The starting design was an antibody Fv aimed at an ArsR/SmtB family metalloregulator, a transcription factor from Mycolicibacter. Nothing was tested at the bench: all structures and effects on binding here are computed.

Target sequence: MSRDEAERIAKLFKALADPTRVQLLGLLRGRPGGECGYDMTGPLGISQPSVSYHVKVLHEAGLVTRERRGSWVFYRICEERLAEIRRVAGLTSPGTTT

Starting design: VH: EVQLQESGPSLVKPSQTLSLTCSVTGDSISYYSWSWIRKFPGNKLEYMGYISIYGKTKYHPSLKSRISITRDTSKNQHYLQLSSVTTEDTATYYCANWNLEYWGEGTLVTVSA VL: DIVLTQSPATLSVTPGDSVSLSCRASQSVDIMLHWYQQKSHESPRLLIKYANMLESGIPSRFSGSGSGTDFTLSINSVETEDFGMYFCQQRLEPLHTFGGGTKLEIK

In silico complex, binder last:
């Protein structure tokens, strides 16, 4: 793995190094069509600004995509980036079984 | 796929506590928020409340003093308790995820003497 | 409290007709409105999210429109399996209230 690849992957792991962001990803994985940022406040029991902060961190790392619809923002998980994390952690590499 | 099933008594006497269980299969309940909804005779739906991923609850104001929603992640179940029931609490009770994408089959609870 | 008023209460149609069901909110809910179908002896089923987003697996003859206070569920060419109850639900304020429902029945 190149140094550049290692730095990119480290940013993915840093974005996941927070309990709230782990739970946010879990919520979004249950909704492959996406979820409105406002609708995540209830399930998480946190404020709108807190949701906005955490999804911004995930978005800047490439773990989620976003789409604006009027005054609302919808988020979807980027499964390609999650698969990359699984691969680096040795969970789904080719020729490897548990 | 996520599946939900309500269980509990179909007949409850006035002044008692109604207790229902929602059993979930297909995923861990710890990753979601869960709702309880009831449908009265006459086809009126009432959103009763929810429990968040973090275990925080929010309840319909008319039920606030009588309702409790809890969960047991080790059993993959969540629960509804409604105390001091009257005949006006006769309804079909549903559990669902917070977005109401997955619903249980519903269970009719009759409150009568 | 946000009150949702659905009209008509009952709508009688012949299969093949196209229909529109109304939901009016007492105050703006922006696009935070969902539509559900409930057939006899079944659990409610989510049809439309956020006013106009068709849920996966729902036939394309269903569509939703509106924002703010006035919302419409449209069914192009009603099929026999479409008869039943239809509910709107607001999701802007917690404890997401439901409308009183519209019964779609065969004429």
């Amino acid at each position: 793995m190149s140094r550049d690849e290692a730095e990119r992957i480290a940013k993915l792991f840093k974005a996941l190094a927070d309990p709230t962001r782990v739970q946010l990803l879990g919520l979004l994985r249950g909704r492959p069509g996406g979820e409105c940022g406002y609708d995540m406040t209830g399930p998480l029991g946190i404020s709108q600004p807190s949701v906005s902060y955490h999804v911004k961190v995930l978005h800047e790392a490439g773990l989620v995509t976003r789409e604006r619809r009027g005054s609302w923002v919808f988020y979807r998980i980027c499964e390609e980036r999650l698969a990359e994390i699984r691969r680096v952690a040795g969970l789904t590499s080719p020729g490897t079984t548990t | 796929e996520v599946q939900l099933q309500e269980s509990g008594p179909s007949l409850v006497k006035p002044s008692q506590t109604l207790s229902l269980t929602c059993s979930v299969t297909g995923d861990s309940i710890s990753y979601y928020s869960w709702s309880w909804i009831r449908k009265f005779p006459g086809n009126k739906l009432e959103y009763m409340g929810y429990i968040s991923i973090y275990g925080k609850t929010k309840y319909h104001p008319s039920l606030k003093s009588r309702i409790s929603i809890t969960r047991d992640t080790s059993k993959n179940q969540h629960y509804l308790q409604l105390s001091s029931v009257t005949t006006e609490d006769t309804a079909t009770y549903y559990c669902a995820n917070w977005n109401l994408e997955y619903w249980g089959e519903g269970t009719l609870v009759t409150v009568s003497a | 409290d946000i009150v949702l008023t659905q009209s008509p209460a009952t709508l009688s149609v012949t299969p093949g007709d196209s229909v529109s069901l109304s939901c009016r909110a007492s105050q703006s809910v922006d696009i935070m409105l969902h539509w559900y179908q409930q057939k006899s002896h079944e659990s409610p089923r989510l049809l439309i999210k956020y006013a106009n987003m068709l849920e996966s697996g729902i036939p394309s003859r269903f569509s939703g429109s509106g924002s703010g206070t006035d919302f419409t569920l449209s069914i192009n060419s009603v099929e026999t399996e479409d008869f039943g109850m239809y509910f709107c639900q607001q999701r802007l304020e917690p404890l997401h209230t439901f409308g009183g429902g519209t019964k779609l029945e065969i004429k």

Residues are numbered sequentially along each chain, not by an antibody scheme, and those of the binder are marked heavy or light. The heavy loops gathered around the target's Gly42 and Pro43, reaching out to its Gln23, Arg31 and Glu35. The light loops lay against the target's Trp72 and Phe74 and hydrogen-bonded to its Glu35, Asp39 and Arg69. Each variant was built on the best design so far, the parent.

Once light Tyr50Arg was introduced, the predicted interaction weakened sharply. The tyrosine had hydrogen-bonded to the target's Glu35 and Asp39 while resting against Cys36, Asp39 and Phe74. Arginine might seem a natural partner for those acids, but it gave no reliable pose, suggesting that charge could not replace a rigid ring with a polar tip.

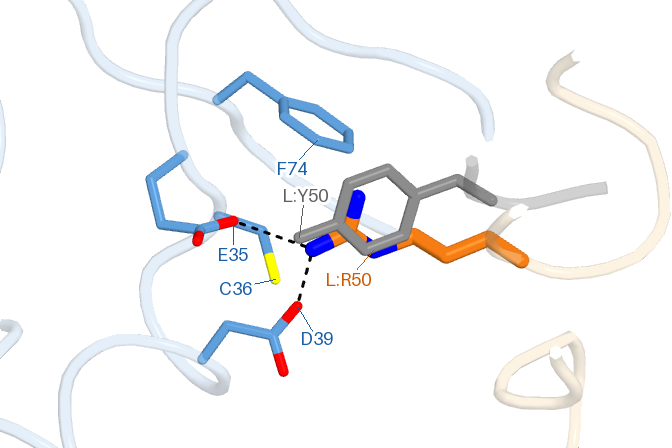
Light Tyr50Arg beside the target's Glu35, Cys36, Asp39 and Phe74, with the old side chain gray, the new one orange and target residues blue. Throughout, dashed lines are the polar contacts of just the one model drawn; only those that persist from model to model count as bonds in the text.

With light Pro94Lys, modelled binding held about steady. Proline had made no lasting contact, whereas lysine hydrogen-bonded to the target's Thr41 and Tyr38 backbone and leaned on Gly42. Other contacts came and went, with no net benefit, and the proline stayed.

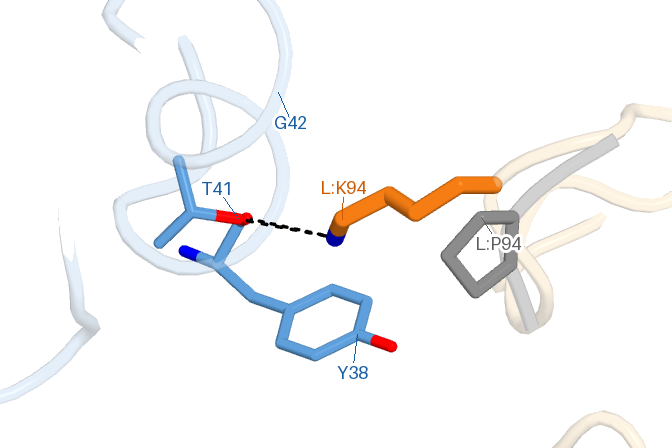
Light Pro94Lys with the target's Tyr38, Thr41 and Gly42.

Following heavy Ser52Arg/light Tyr50Leu, the Fv was predicted to bind far more weakly. No trustworthy pose emerged. Arginine may have been too bulky where serine had touched the target's Pro43, and leucine lacks tyrosine's hydrogen-bonding hydroxyl, but either change could have been responsible.

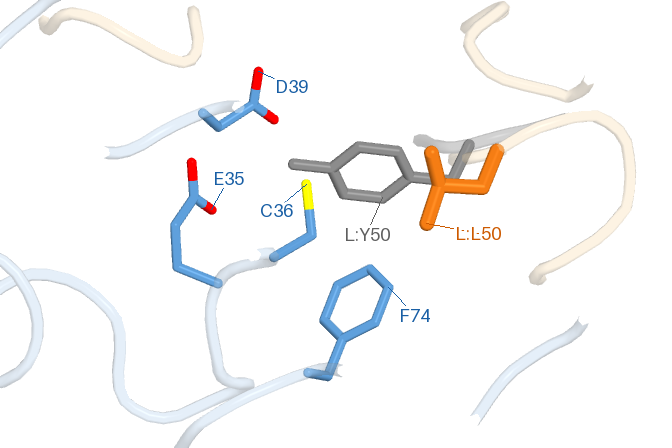
Light Tyr50Leu with the target's Glu35, Cys36, Asp39 and Phe74.

Relative to the parent, light Tyr50Arg/Asn52Ser made a much poorer predicted binder, again with an uncertain pose. Light Asn52 had hydrogen-bonded to the target's Arg69. Shortening it did not rescue the arginine substitution, and the starting design remained the parent.

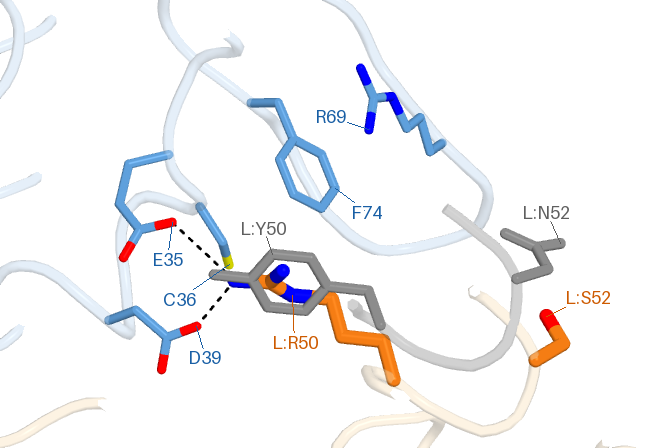
Light Tyr50Arg/Asn52Ser with the target's Glu35, Cys36, Asp39, Arg69 and Phe74.

Once heavy Ile53Leu/light Met32Asp went in, the computed interaction was essentially unaltered. Leucine touched the target's Leu27 and Pro43 but lacked isoleucine's backbone hydrogen bond to Pro43. Aspartate gave up methionine's contact with the target's Trp72 and sat near the like-charged Asp39. The contacts do not explain why this was tolerated, and neither change was kept.

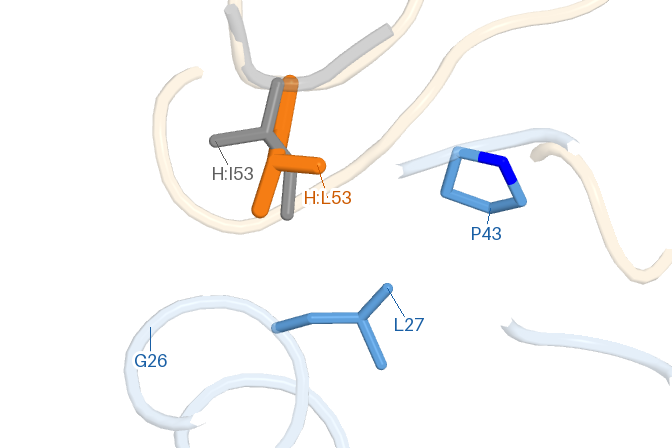
Heavy Ile53Leu with the target's Gly26, Leu27 and Pro43, the old binder laid onto the new pose.

With heavy Tyr32Asp, binding rose in the model, and this variant became the parent. Tyrosine had no consistent contact, aspartate only grazed the target's Leu27, and light Asp30 lost a hydrogen bond to the target's Ser71. Nothing in these contacts accounts for the gain.

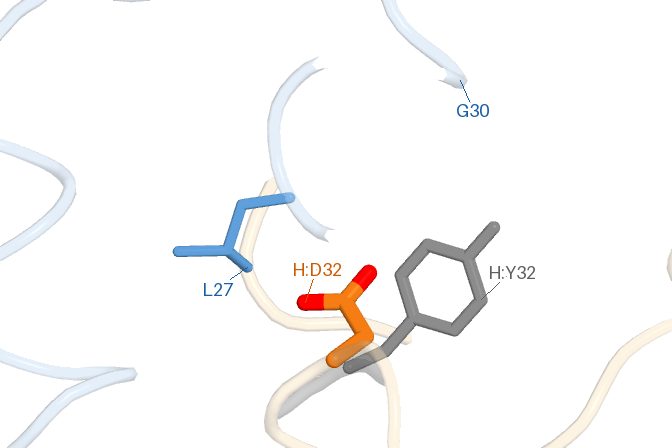
Heavy Tyr32Asp near the target's Leu27 and Gly30.

Following light Met32Ala, predicted binding was weaker, so methionine stayed. It had nestled against the target's Tyr38 and Trp72, which alanine no longer reached, and several other contacts slipped. Since aspartate had been tolerated here in an earlier pair, the problem may have been alanine's small size more than the loss of methionine itself.

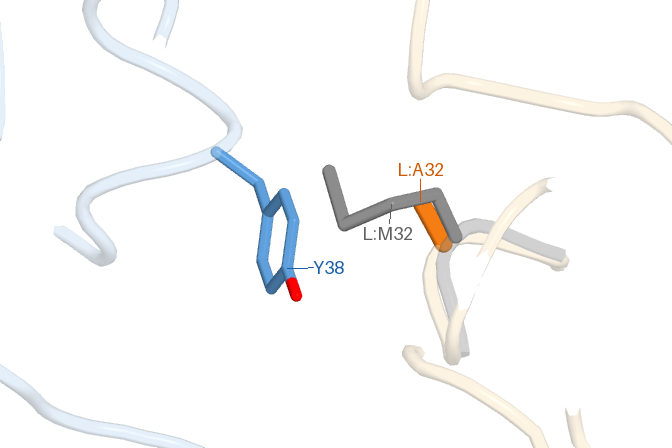
Light Met32Ala near the target's Tyr38, the old binder laid onto the new pose.

Relative to the parent, heavy Ile53Leu alone gave an equivalent binder by prediction and was not adopted. Both isomers lay against the target's Gln23, Leu27 and Pro43 and made the backbone hydrogen bond to Pro43. This largely nonpolar patch apparently accepted either branching pattern.

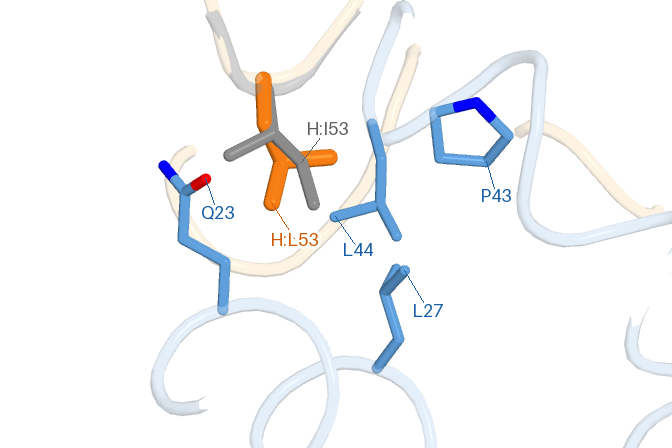
Heavy Ile53Leu with the target's Gln23, Leu27, Pro43 and Leu44.

Once heavy Asp32Arg/light Ile31Thr was introduced, the modelled interaction strengthened, and both changes were carried forward. Where aspartate had only brushed the target, arginine hydrogen-bonded to the backbone of its Gly26, Leu27 and Arg29. Carbonyls exposed at the end of a helix generally suit such a long, positively charged donor. Threonine traded isoleucine's packing on the target's Trp72 and Phe74 for a hydrogen bond to Trp72. Meanwhile, heavy Tyr54 let go of the target's Gln23. The gain cannot be assigned to either change alone.

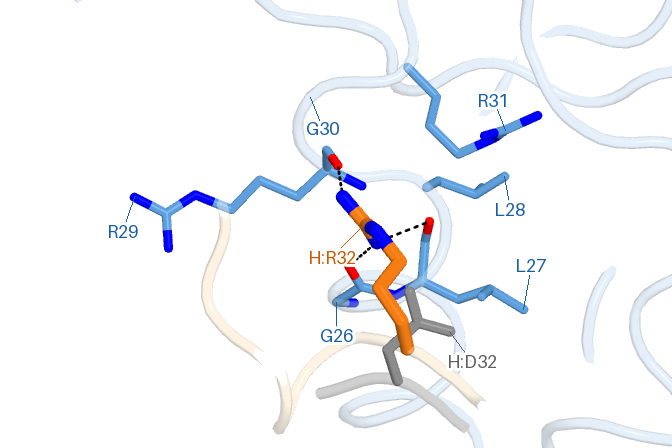
Heavy Asp32Arg beside the target's stretch from Gly26 to Arg31.

With heavy Tyr50Ile, binding dropped steeply in the model, and the change was discarded. The ring had rested on the target's Gly42, while isoleucine scarcely reached Gly42 or Pro43. Heavy Trp98 also left that glycine, and heavy Asn99 lost its bond to the target's Glu35. Glycine leaves the backbone exposed, and a flat ring probably covered it better than a short, branched side chain.

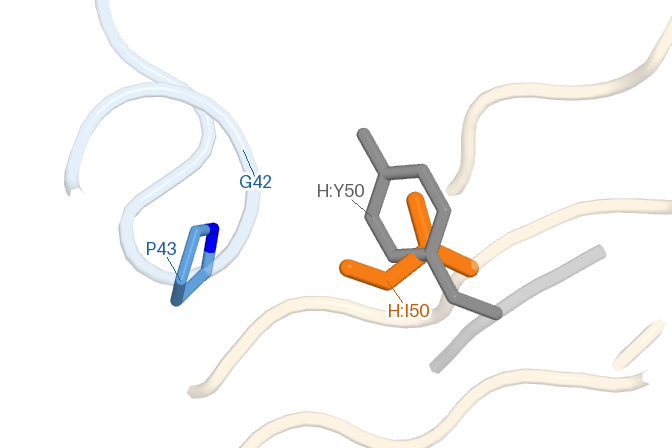
Heavy Tyr50Ile with the target's Gly42 and Pro43.

Following heavy Tyr31Trp/light Leu92Val, the Fv was expected to bind more weakly, and the parent stood. Tryptophan still touched the target's Gly26 but lost tyrosine's packing and hydrogen bond with Arg29. Valine kept the backbone bond to the target's Tyr38 but no longer packed against it. Either loss could have mattered.

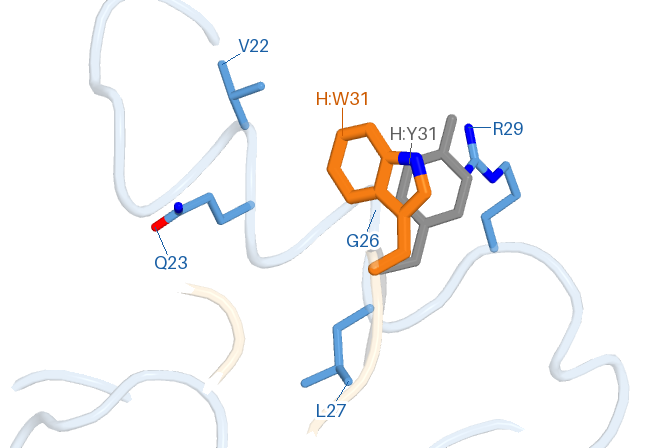
Heavy Tyr31Trp with the target's Val22, Gln23, Gly26, Leu27 and Arg29.

Relative to the parent, heavy Tyr54Asn made a better predicted binder and was kept. Tyrosine had lain along the target's Leu44 and Gly45, bonding to the Gly45 backbone. Asparagine instead hydrogen-bonded to the target's Gln23, a natural pairing of amides. Tyrosine had reached Gln23 in some poorer designs too, so the compact side chain may have mattered as much as the bond.

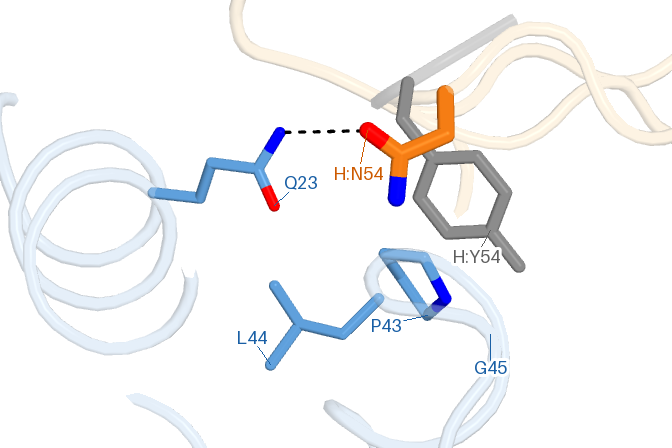
Heavy Tyr54Asn with the target's Gln23, Pro43, Leu44 and Gly45.

Once heavy Ser33Ala/Ser52Asn was added, the computed interaction strengthened, giving a new parent. Both positions touched the target's Pro43 before and after. Heavy Tyr31 gained contact with the target's Gly26, while light Arg91 lost a salt bridge to its Asp39. A snugger fit around the proline is possible, but the contacts reveal neither a clear cause nor which change helped.

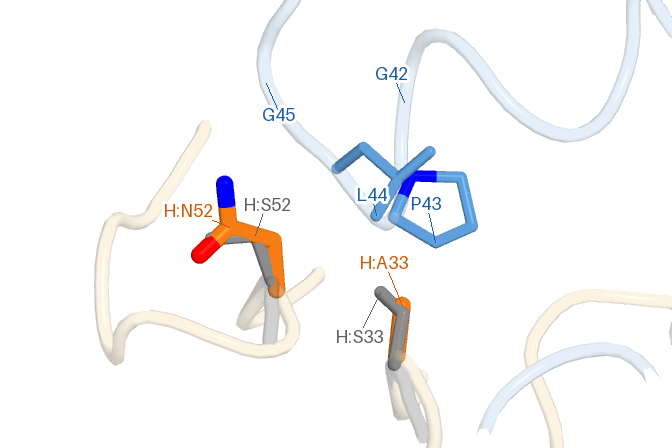
Heavy Ser33Ala/Ser52Asn with the target's Gly42, Pro43, Leu44 and Gly45.

With heavy Gly26Pro, modelled binding stayed about level. Neither residue held a contact with the target, so stiffening this spot seemingly offered little, and the glycine was retained.

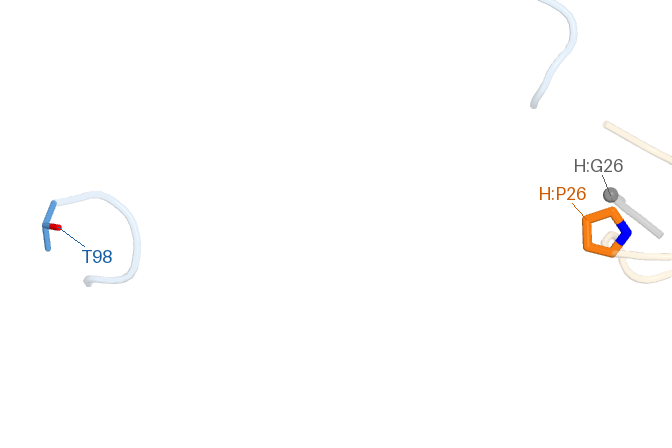
Heavy Gly26Pro, drawn with the target's Thr98.

Following light Thr31Gly, the Fv was predicted to bind about as strongly as before. The hydrogen bond to the target's Trp72 dwindled to a faint touch and light Leu92 lost its bond to the target's Tyr38, while the light Arg91 salt bridge returned. Threonine stayed, though its bond appeared dispensable.

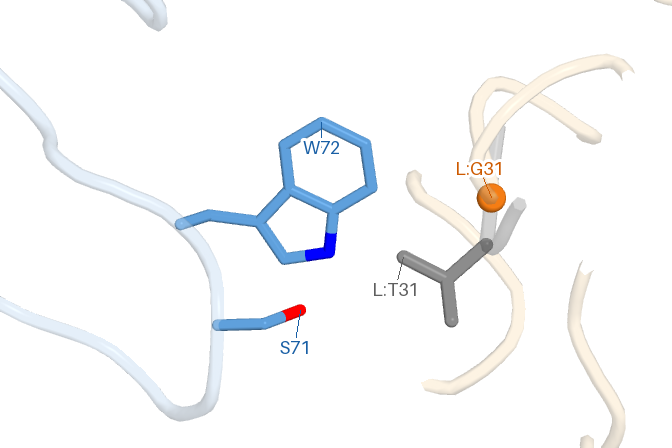
Light Thr31Gly with the target's Ser71 and Trp72.

Relative to the parent, heavy Ile53Phe/light Thr31Asn made a far poorer predicted binder and was dropped. Phenylalanine kept isoleucine's contacts and added the target's Leu44, while asparagine rested on the target's Trp72 without threonine's hydrogen bond. Heavy Trp98 lost its bond to the target's Asp39 backbone. Since light position 31 had tolerated glycine, crowding by the new ring is a plausible cause, though the changes were not separated.

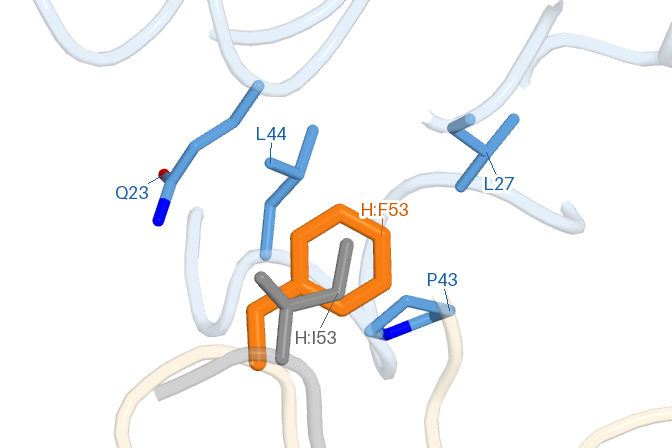
Heavy Ile53Phe with the target's Gln23, Leu27, Pro43 and Leu44.

The best design overall therefore carried heavy Tyr32Arg/Ser33Ala/Ser52Asn/Tyr54Asn and light Ile31Thr. It was predicted to bind far better than the start, with a confidently modelled interface.

Final design: VH: EVQLQESGPSLVKPSQTLSLTCSVTGDSISYRAWSWIRKFPGNKLEYMGYININGKTKYHPSLKSRISITRDTSKNQHYLQLSSVTTEDTATYYCANWNLEYWGEGTLVTVSA VL: DIVLTQSPATLSVTPGDSVSLSCRASQSVDTMLHWYQQKSHESPRLLIKYANMLESGIPSRFSGSGSGTDFTLSINSVETEDFGMYFCQQRLEPLHTFGGGTKLEIK

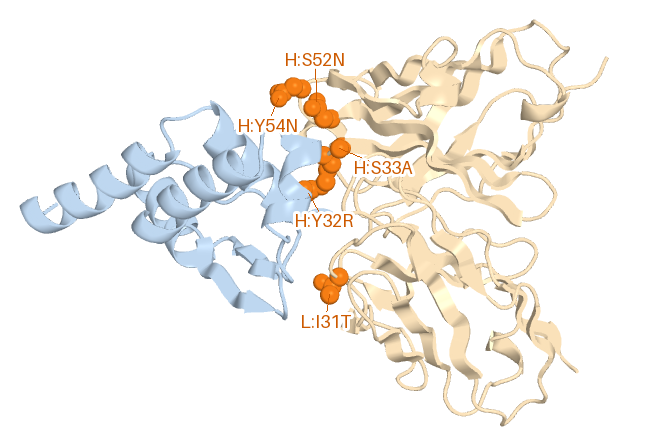
The whole final complex, target pale blue and binder pale orange, with side chains that differ from the start as orange spheres.

For this target, the predictions favor tyrosine at both heavy 50, which covered the target's Gly42 in earlier designs, and light 50, which meets its Cys36, Asp39 and Phe74. Around the target's Pro43, they favor modest side chains at heavy 33 and 52 and isoleucine or leucine at heavy 53, with heavy Trp98 alongside. The best design's polar contacts included heavy Arg32 to the target's Leu27 and Arg29 backbone, heavy Asn54 to its Gln23, and heavy Asn99 and Glu101 to its Arg31. The target's Tyr38 and Trp72 were well served by light Met32, with light Leu92 also against Tyr38, while light 31 could be small.

The predictions argue against replacing either of those tyrosines or trimming light Met32 to alanine. More tentatively, since these changes came in pairs, they discourage bulky residues at heavy 31, 52 and 53 beyond the size already there. Extra contacts alone did not ensure stronger predicted binding.